# Substitutions in a nanobody against ribosomal RNA large subunit methyltransferase H

The target was ribosomal RNA large subunit methyltransferase H from Methylococcus capsulatus.

Target sequence: MQLNLVCVGERMPSWVNEGYEEYARRLPRECALMLREIAPGKRTRNCDIQRILADEGQRMLAAVGGNAHIVTLDVGGKDWSTRELAEVLARWLREGRDIALLVGGPDGLSDACRQRAAESWSLSRMTFPHPLVRVIVAEQLYRAWTLLNNHPYHR

Starting nanobody, numbered sequentially along the chain: EVQLVESGGGLVQPGGSLRLSCAASGFTLSKSLMSWVRQAPGKGLEWIGRINSEDIAIYNPSLQSLVTISRDNSKNTLYLQMNSLRAEDTATYYCARSKPFKPMEYDYWGQGTTVTVSS

Folding the sequences together gives this model.
């Protein structure tokens, strides 16, 4: 099973890339985490934000396989505890489908992405900076995996 | 000191069900990462699944619809429930304890119990 983290946003600061890689490389081949960056839509002086979101969303959905299990990152999603996220990861591993985790840019996700989602995950009721989300997701997935395998990191 | 003893194997007809047991002694099973592994005649080891100390199990995707791993902590015993058995499920079934922090490396194995699926 492959975890595909699809994020709107490119050319992140080095601390973001290093933070993401710190945890992503710790995940084993059985649930490898792969990052796919989507270029944000160009905002001009007369831009239509809804069209930009639709374009970003179409490119995100094109980056995932047709049968991928889509999970959106959204404050309105489920606020899984560490144990609950571990149980979710175990279910994904059991089903064996590739997982696509969609993280929108500053203006969020398109309606098309939300309509395609099989699940929706909320990291917190708090608002996080867009670049930090990918680092938190990588860390939380690693923590869930360590719980599944009795590794003391998750404590 | 540490022992794992499998039981419950035997002859089963195709389509049947069977529950295997693994009695553990010399350690607390509920604090360990435990696996079931099988070996068909003339074949290599095939990992079936494992269960962690929080009772969360993960399975080989090719077998996940056929098997369930559970544990009874009061009896220090691990179980493998198998359903809809087929001839290709004929194998020796082992329980094994993972090494600390190495989920796919095992420090103790049981002797195995043989399951034969045949009409």
């Amino acid at each position: 099973m492959q975890l595909n983290l699809v994020c709107v946003g490119e050319r992140m600061p080095s601390w973001v890339n290093e933070g993401y890689e710190e945890y992503a490389r710790r995940l084993p081949r059985e649930c490898a985490l792969m990052l796919r960056e989507i270029a944000p839509g160009k905002r001009t002086r007369n831009c239509d934000i809804q069209r930009i979101l639709a374009d970003e969303g179409q490119r995100m959905l094109a980056a995932v396989g047709g049968n991928a299990h889509i999970v959106t990152l959204d404050v309105g999603g489920k606020d899984w505890s560490t144990r609950e996220l571990a149980e979710v990861l175990a279910r994904w591993l059991r089903e064996g489908r590739d997982i696509a985790l969609l993280v929108g840019g500053p203006d969020g996700l398109s309606d098309a992405c939300r309509q395609r989602a099989a699940e929706s995950w909320s990291l917190s009721r708090m608002t996080f900076p867009h670049p930090l989300v990918r680092v938190i997701v990588a860390e939380q997935l690693y923590r869930a995996w360590t719980l599944l395998n009795n590794h003391p990191y998750h404590r | 000191e540490v022992q794992l003893v499998e039981s419950g194997g035997g002859l089963v007809q195709p389509g049947g069900s069977l529950r295997l047991s693994c009695a553990a002694s010399g350690f607390t099973l509920s604090k360990s990462l435990m696996s079931w592994v099988r070996q068909a005649p003339g074949k290599g080891l095939e990992w079936i699944g494992r269960i962690n100390s929080e009772d969360i199990a993960i399975y080989n995707p090719s077998l996940q619809s056929l098997v369930t791993i559970s544990r009874d902590n009061s009896k220090n015993t691990l179980y493998l429930q198998m359903n809809s058995l087929r001839a290709e499920d004929t194998a020796t079934y082992y329980c094994a304890r993972s090494k600390p922090f190495k989920p796919m490396e095992y420090d103790y194995w049981g002797q195995g119990t043989t399951v034969t699926v045949s009409s």

All structures and outcomes described here were computational predictions, not measurements.

## Design 1: F101G

The F101G variant, altered in the binder's CDR3, was a keeper, predicted to bind better than the starting design. Phenylalanine had rested against target H151 and P152, whereas glycine formed a backbone-to-backbone hydrogen bond with target N149. Binder L33 also gained contact with target N150, and binder P103 with target W145. Removing the ring probably let the loop settle closer. This design became the template, the basis for further substitutions.

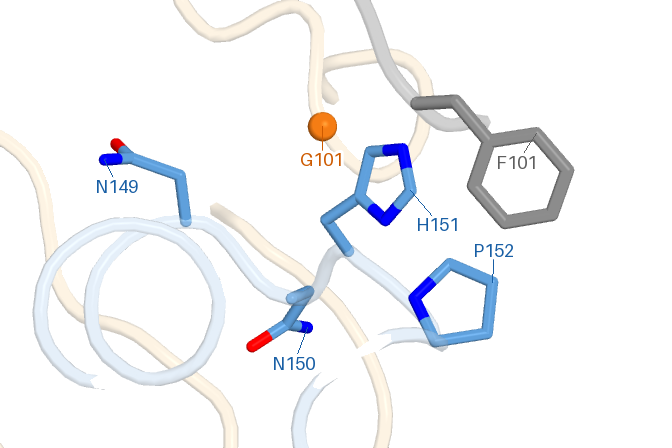
F101G near target N149, N150, H151 and P152, with the old side chain in gray, the new residue in orange and the target in blue. These views use one predicted model apiece and draw its polar contacts as dashes; the text goes by what most predictions agree on, which may be fewer bonds.

## Design 2: G101A

For G101A, the predicted change in binding was a decrease. Alanine kept the backbone hydrogen bond to target N149 and added contact with target H151, so the contacts alone did not explain the loss. The loop may have favored a conformation more accessible to glycine, which was retained.

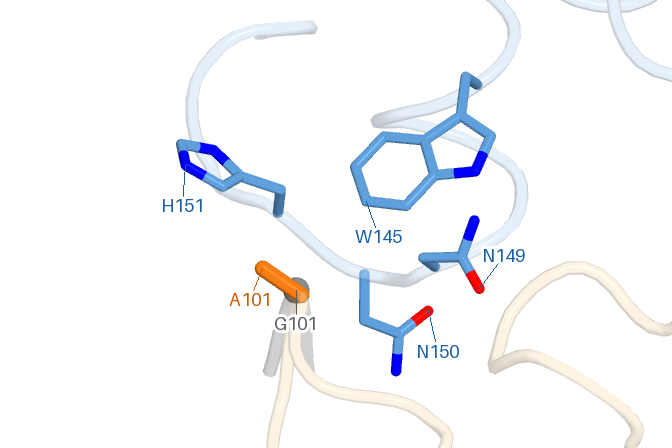
G101A beside target W145, N149, N150 and H151.

## Design 3: N52F

With N52F in CDR2, the modelled complex seemed far more loosely bound. Asparagine had hydrogen-bonded to the backbone of target L147 and L148 while lying against the latter. The variant could not be placed reliably, but a phenyl ring cannot make those bonds and may have been too bulky.

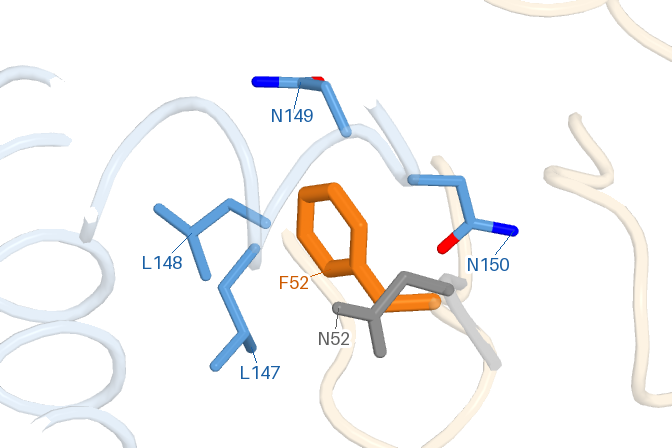
N52F laid onto the earlier design's pose, with target L147, L148, N149 and N150.

## Design 4: Y59A

The Y59A variant in CDR2 was predicted to bind far better and became the template. Tyrosine had leaned on target R94, which alanine only grazed, while binder framework residue P61 gained contact with target G96. The large ring may have held this edge of the nanobody away from the target.

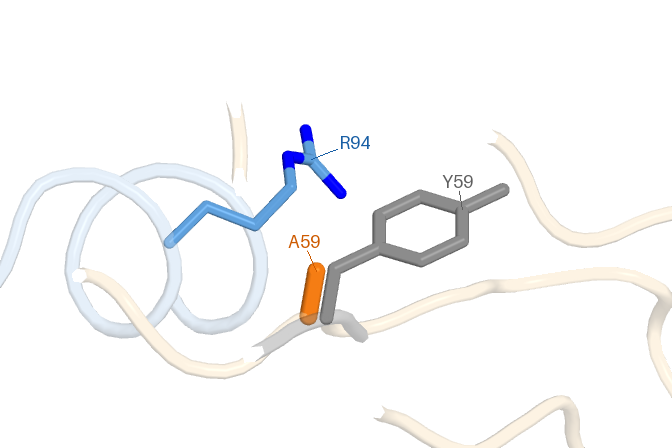
Y59A next to target R94.

## Design 5: I56H

The computed effect of I56H in CDR2 was a large decrease in binding. Isoleucine had packed against target E87 and L148, and no dependable arrangement emerged for the variant. A flat, polar imidazole was probably a poor replacement for a branched hydrocarbon against these helical residues.

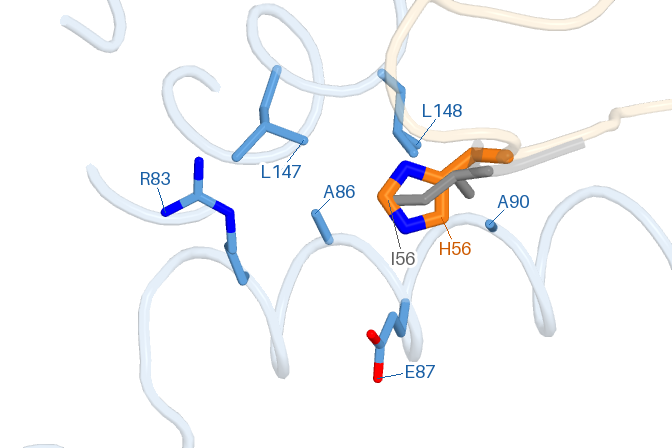
I56H among target R83, A86, E87, A90, L147 and L148.

## Design 6: K31R and E54K

With K31R in CDR1 and E54K in CDR2, the predicted complex seemed more loosely bound. Binder position 31 scarcely reached target N150 with either side chain. Binder K54 preserved the backbone hydrogen bond to target R83 and the packing on target L147, but lost glutamate's salt bridge to that arginine. Charge reversal was the likelier cause, although neither substitution was tested alone.

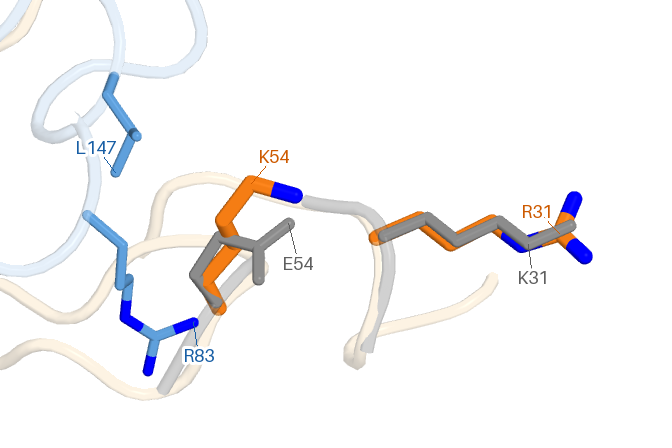
E54K, made together with K31R, shown with target R83 and L147.

## Design 7: I58V and P100Q

The variant combining I58V in CDR2 with P100Q in CDR3 was predicted to bind better and was kept as the template. Valine held isoleucine's contacts with target A90 and L93 but no longer reached target L148. Glutamine lay against target N150, as proline had, and added a hydrogen bond to it. That bond plausibly helped, but the contributions of the two substitutions could not be separated.

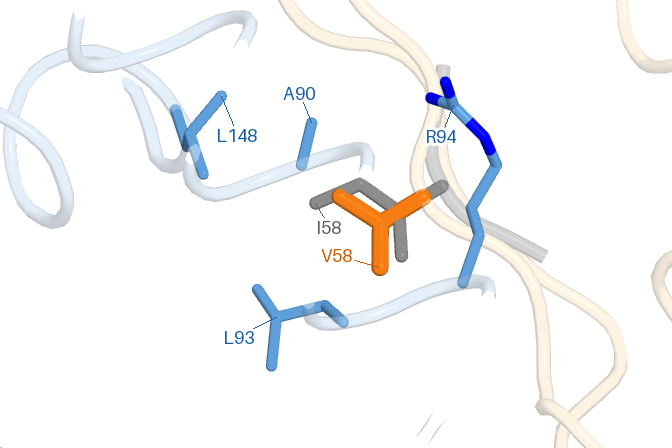
I58V with target A90, L93, R94 and L148.

## Design 8: S53P

For S53P in CDR2, predicted binding decreased. Serine had hydrogen-bonded to target N150 through both backbone and side chain, whereas proline, lacking an amide hydrogen and a hydroxyl, merely rested against it. Binder K31 gained a backbone hydrogen bond to the same residue, but binder Q100 lost its bond there. The exchange apparently left this polar site less well satisfied.

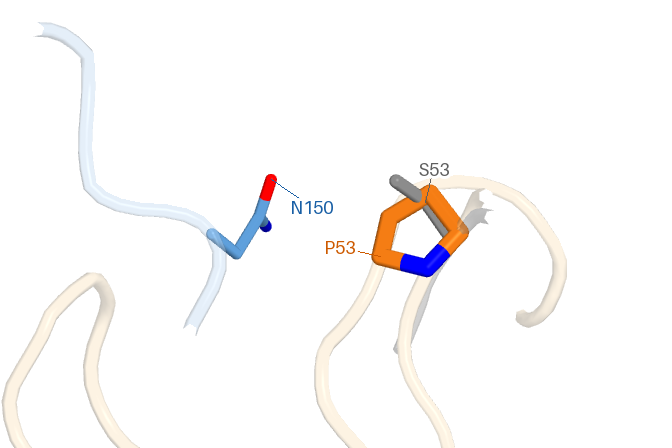
S53P beside target N150.

## Design 9: N52Y

With N52Y, the complex seemed far more loosely bound in the prediction. As with phenylalanine, no trustworthy placement was found. Tyrosine's hydroxyl apparently could not stand in for the compact amide that had bonded to the backbone of target L147 and L148.

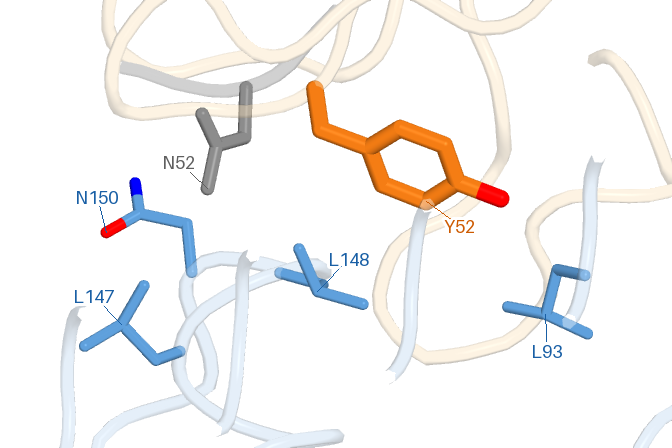
N52Y near target L93, L147, L148 and N150.

## Design 10: S53G

The S53G variant was dropped, being predicted to bind worse. Glycine kept the backbone hydrogen bond to target N150 but lost the side-chain bond, and binder E54 lost contact with target L147. Together with the proline result, this suggested that the serine hydroxyl mattered in itself.

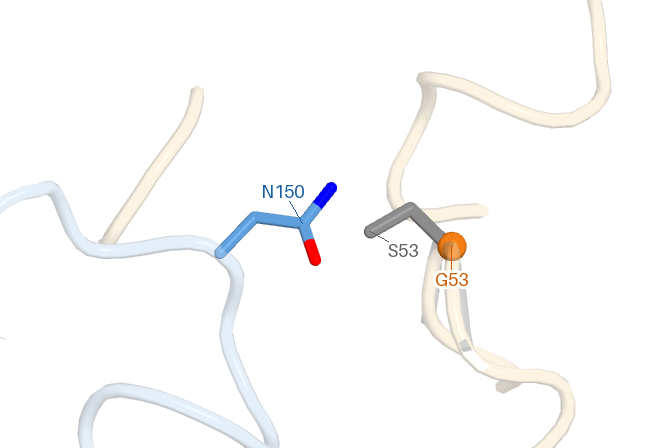
S53G next to target N150.

## Design 11: P103T

The predicted change for P103T in CDR3 was a large decrease in binding. Proline had packed against target W145 and N149. Threonine still touched the asparagine and even hydrogen-bonded to it, but lost the tryptophan. Binder Q100 also disengaged from target N150, and binder P61 from target R94. Proline's rigid ring probably supplied both a nonpolar surface and a loop shape that supported other contacts.

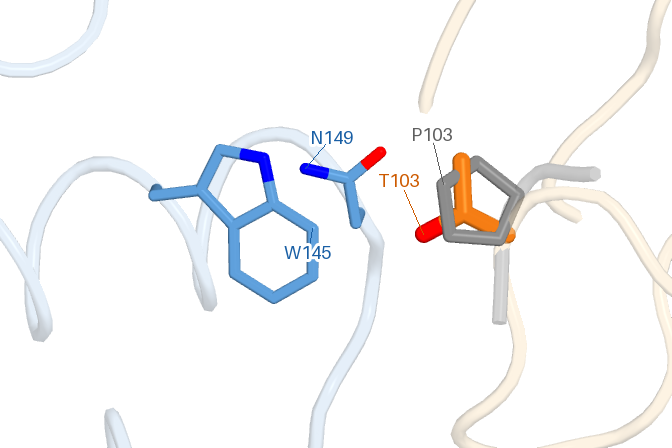
P103T with target W145 and N149.

## Design 12: R50T

With R50T in CDR2, the modelled complex seemed much more loosely bound. Arginine had formed a salt bridge with target E30 and a hydrogen bond with target N149, whereas the short, neutral threonine made no lasting contact. Binder P61 and P103 also lost their packing on target R94 and W145, respectively, suggesting that the arginine steadied the wider interface.

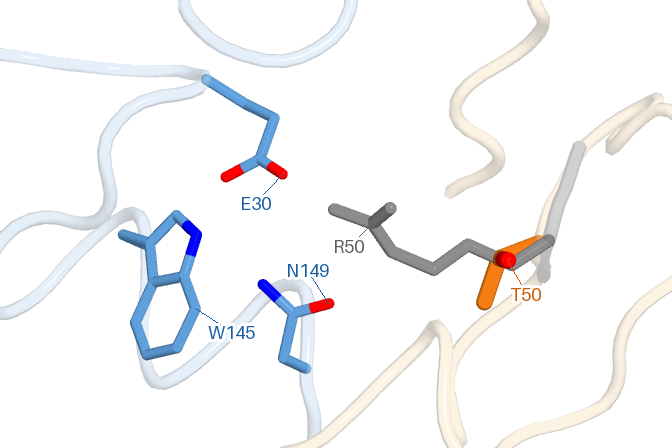
R50T near target E30, W145 and N149.

## Design 13: G101L

The G101L variant was predicted to bind worse and was set aside. Leucine touched target H151 but gave up the backbone hydrogen bond to target N149. Binder Q100 lost its bond to target N150, and binder E54 its contact with target L147. As with the original phenylalanine, added bulk appeared to cost more than it returned.

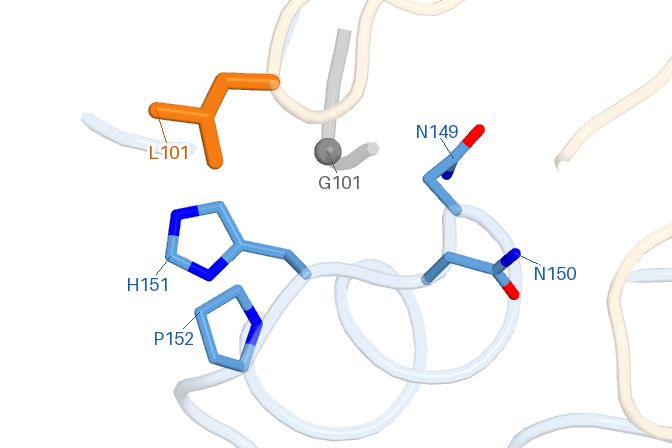
G101L among target N149, N150, H151 and P152.

## Design 14: R50S and E54D

For R50S with E54D, both in CDR2, computed binding fell steeply. The template's residues had formed salt bridges with target E30 and R83, respectively, and the variant's position on the target was uncertain. Serine removed a charge, while aspartate kept one on a shorter side chain. Given the R50T result, losing the arginine may have sufficed, and the effect of E54D alone remained unknown.

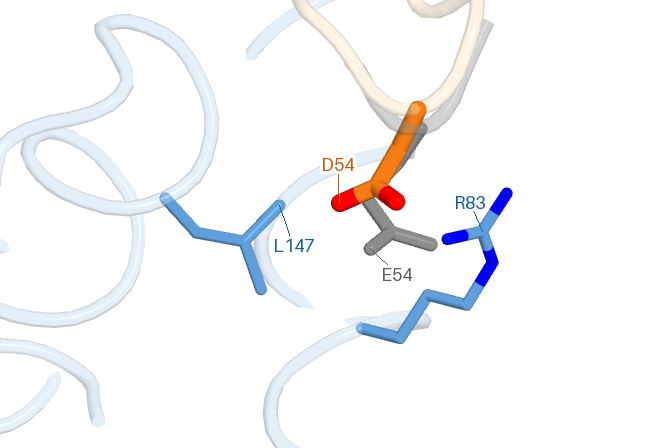
E54D beside target R83 and L147.

## Design 15: G101A

With G101A, now made on the template from design 7, the predicted complex again seemed more loosely bound. Alanine touched target H151 as before, but this time its backbone hydrogen bond to target N149 was absent, as was the bond from binder Q100 to target N150. Even a methyl group thus appeared unfavorable in both backgrounds.

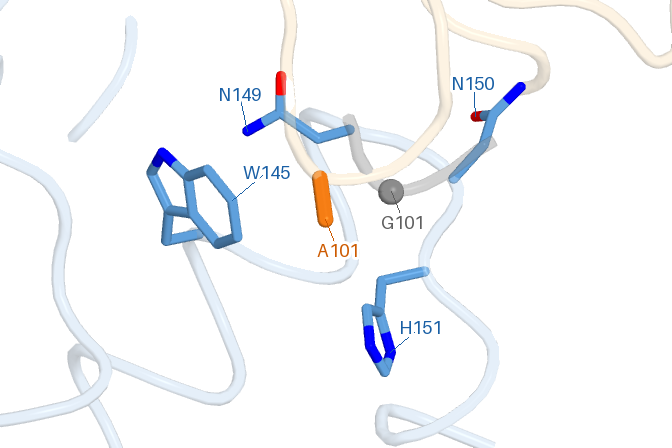
G101A with target W145, N149, N150 and H151.

## Design 16: S32Y

The S32Y variant in CDR1 showed no clear gain or loss in predicted binding. Serine and tyrosine each only brushed target N150, so the ring probably found little to grip or obstruct. The template kept serine.

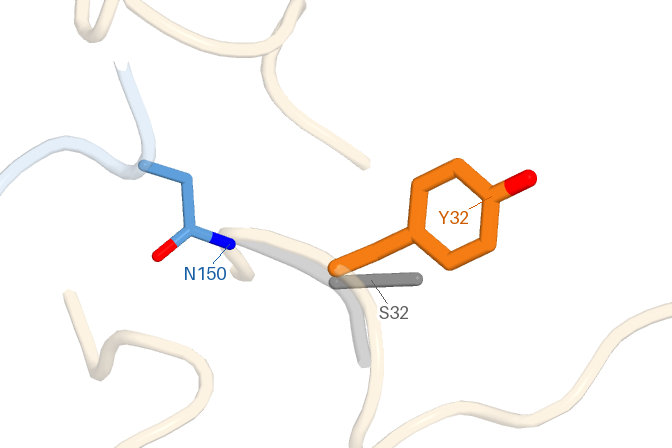
S32Y near target N150.

## Design 17: S53L and G101Y

For S53L with G101Y, the predicted change in binding was a large decrease. The template's serine and glycine had hydrogen-bonded to target N150 and N149, respectively, and the variant gave no reliable structure of the complex. Both positions had resisted other replacements, so either larger side chain, or both, could have been responsible.

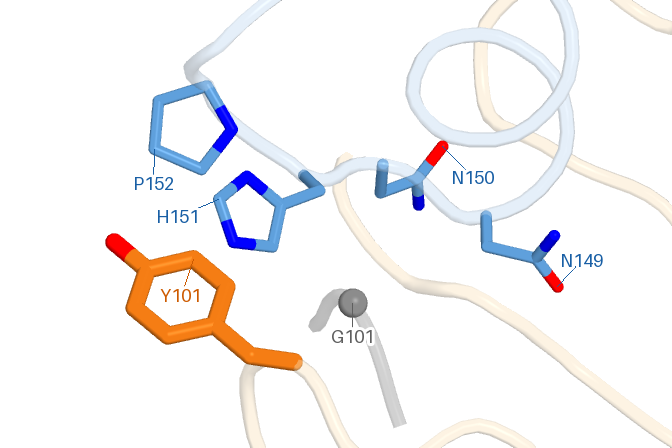
G101Y beside target N149, N150, H151 and P152.

## The final design and what the target favored

The best design overall was design 7, which carried I58V, Y59A, P100Q and F101G. It was predicted to bind far better than the starting nanobody, with a confidently modelled interface.

Final sequence: EVQLVESGGGLVQPGGSLRLSCAASGFTLSKSLMSWVRQAPGKGLEWIGRINSEDIAVANPSLQSLVTISRDNSKNTLYLQMNSLRAEDTATYYCARSKQGKPMEYDYWGQGTTVTVSS

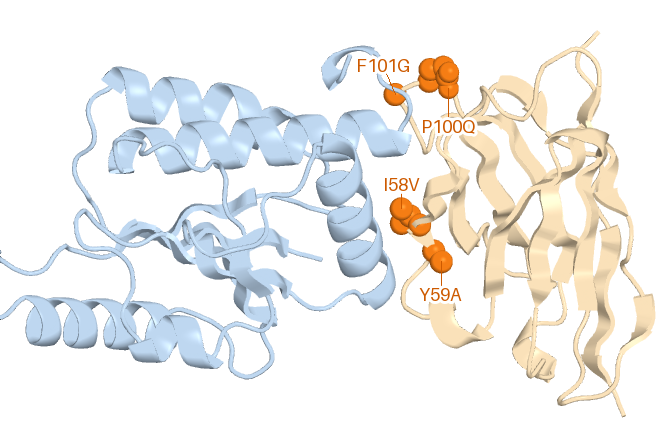
The final complex, with the target in pale blue, the binder in pale orange and the side chains that differ from the start as orange spheres.

The predictions favored a binder that surrounded target residues L147 to N150 with hydrogen bonds. These came from the binder's compact N52 amide, small polar S53, long R50, G101 backbone and Q100 amide, although the last was only introduced alongside I58V. Complementary charges flanked this network, with binder R50 facing target E30 and binder E54 facing target R83.

Around that polar core, modest nonpolar side chains were preferred: binder I56 and V58 against the target helices, and binder P103 against target W145. A small alanine at binder position 59, near target R94, fared far better than tyrosine, while binder position 32 accepted either serine or tyrosine.

The predictions argued against aromatic rings at binder position 52, histidine at 56, every side chain tried at 101, replacement of R50, S53 or P103, and probably a positive charge at 54. A new contact was no guarantee of better predicted binding, especially when it displaced existing hydrogen bonds or packing.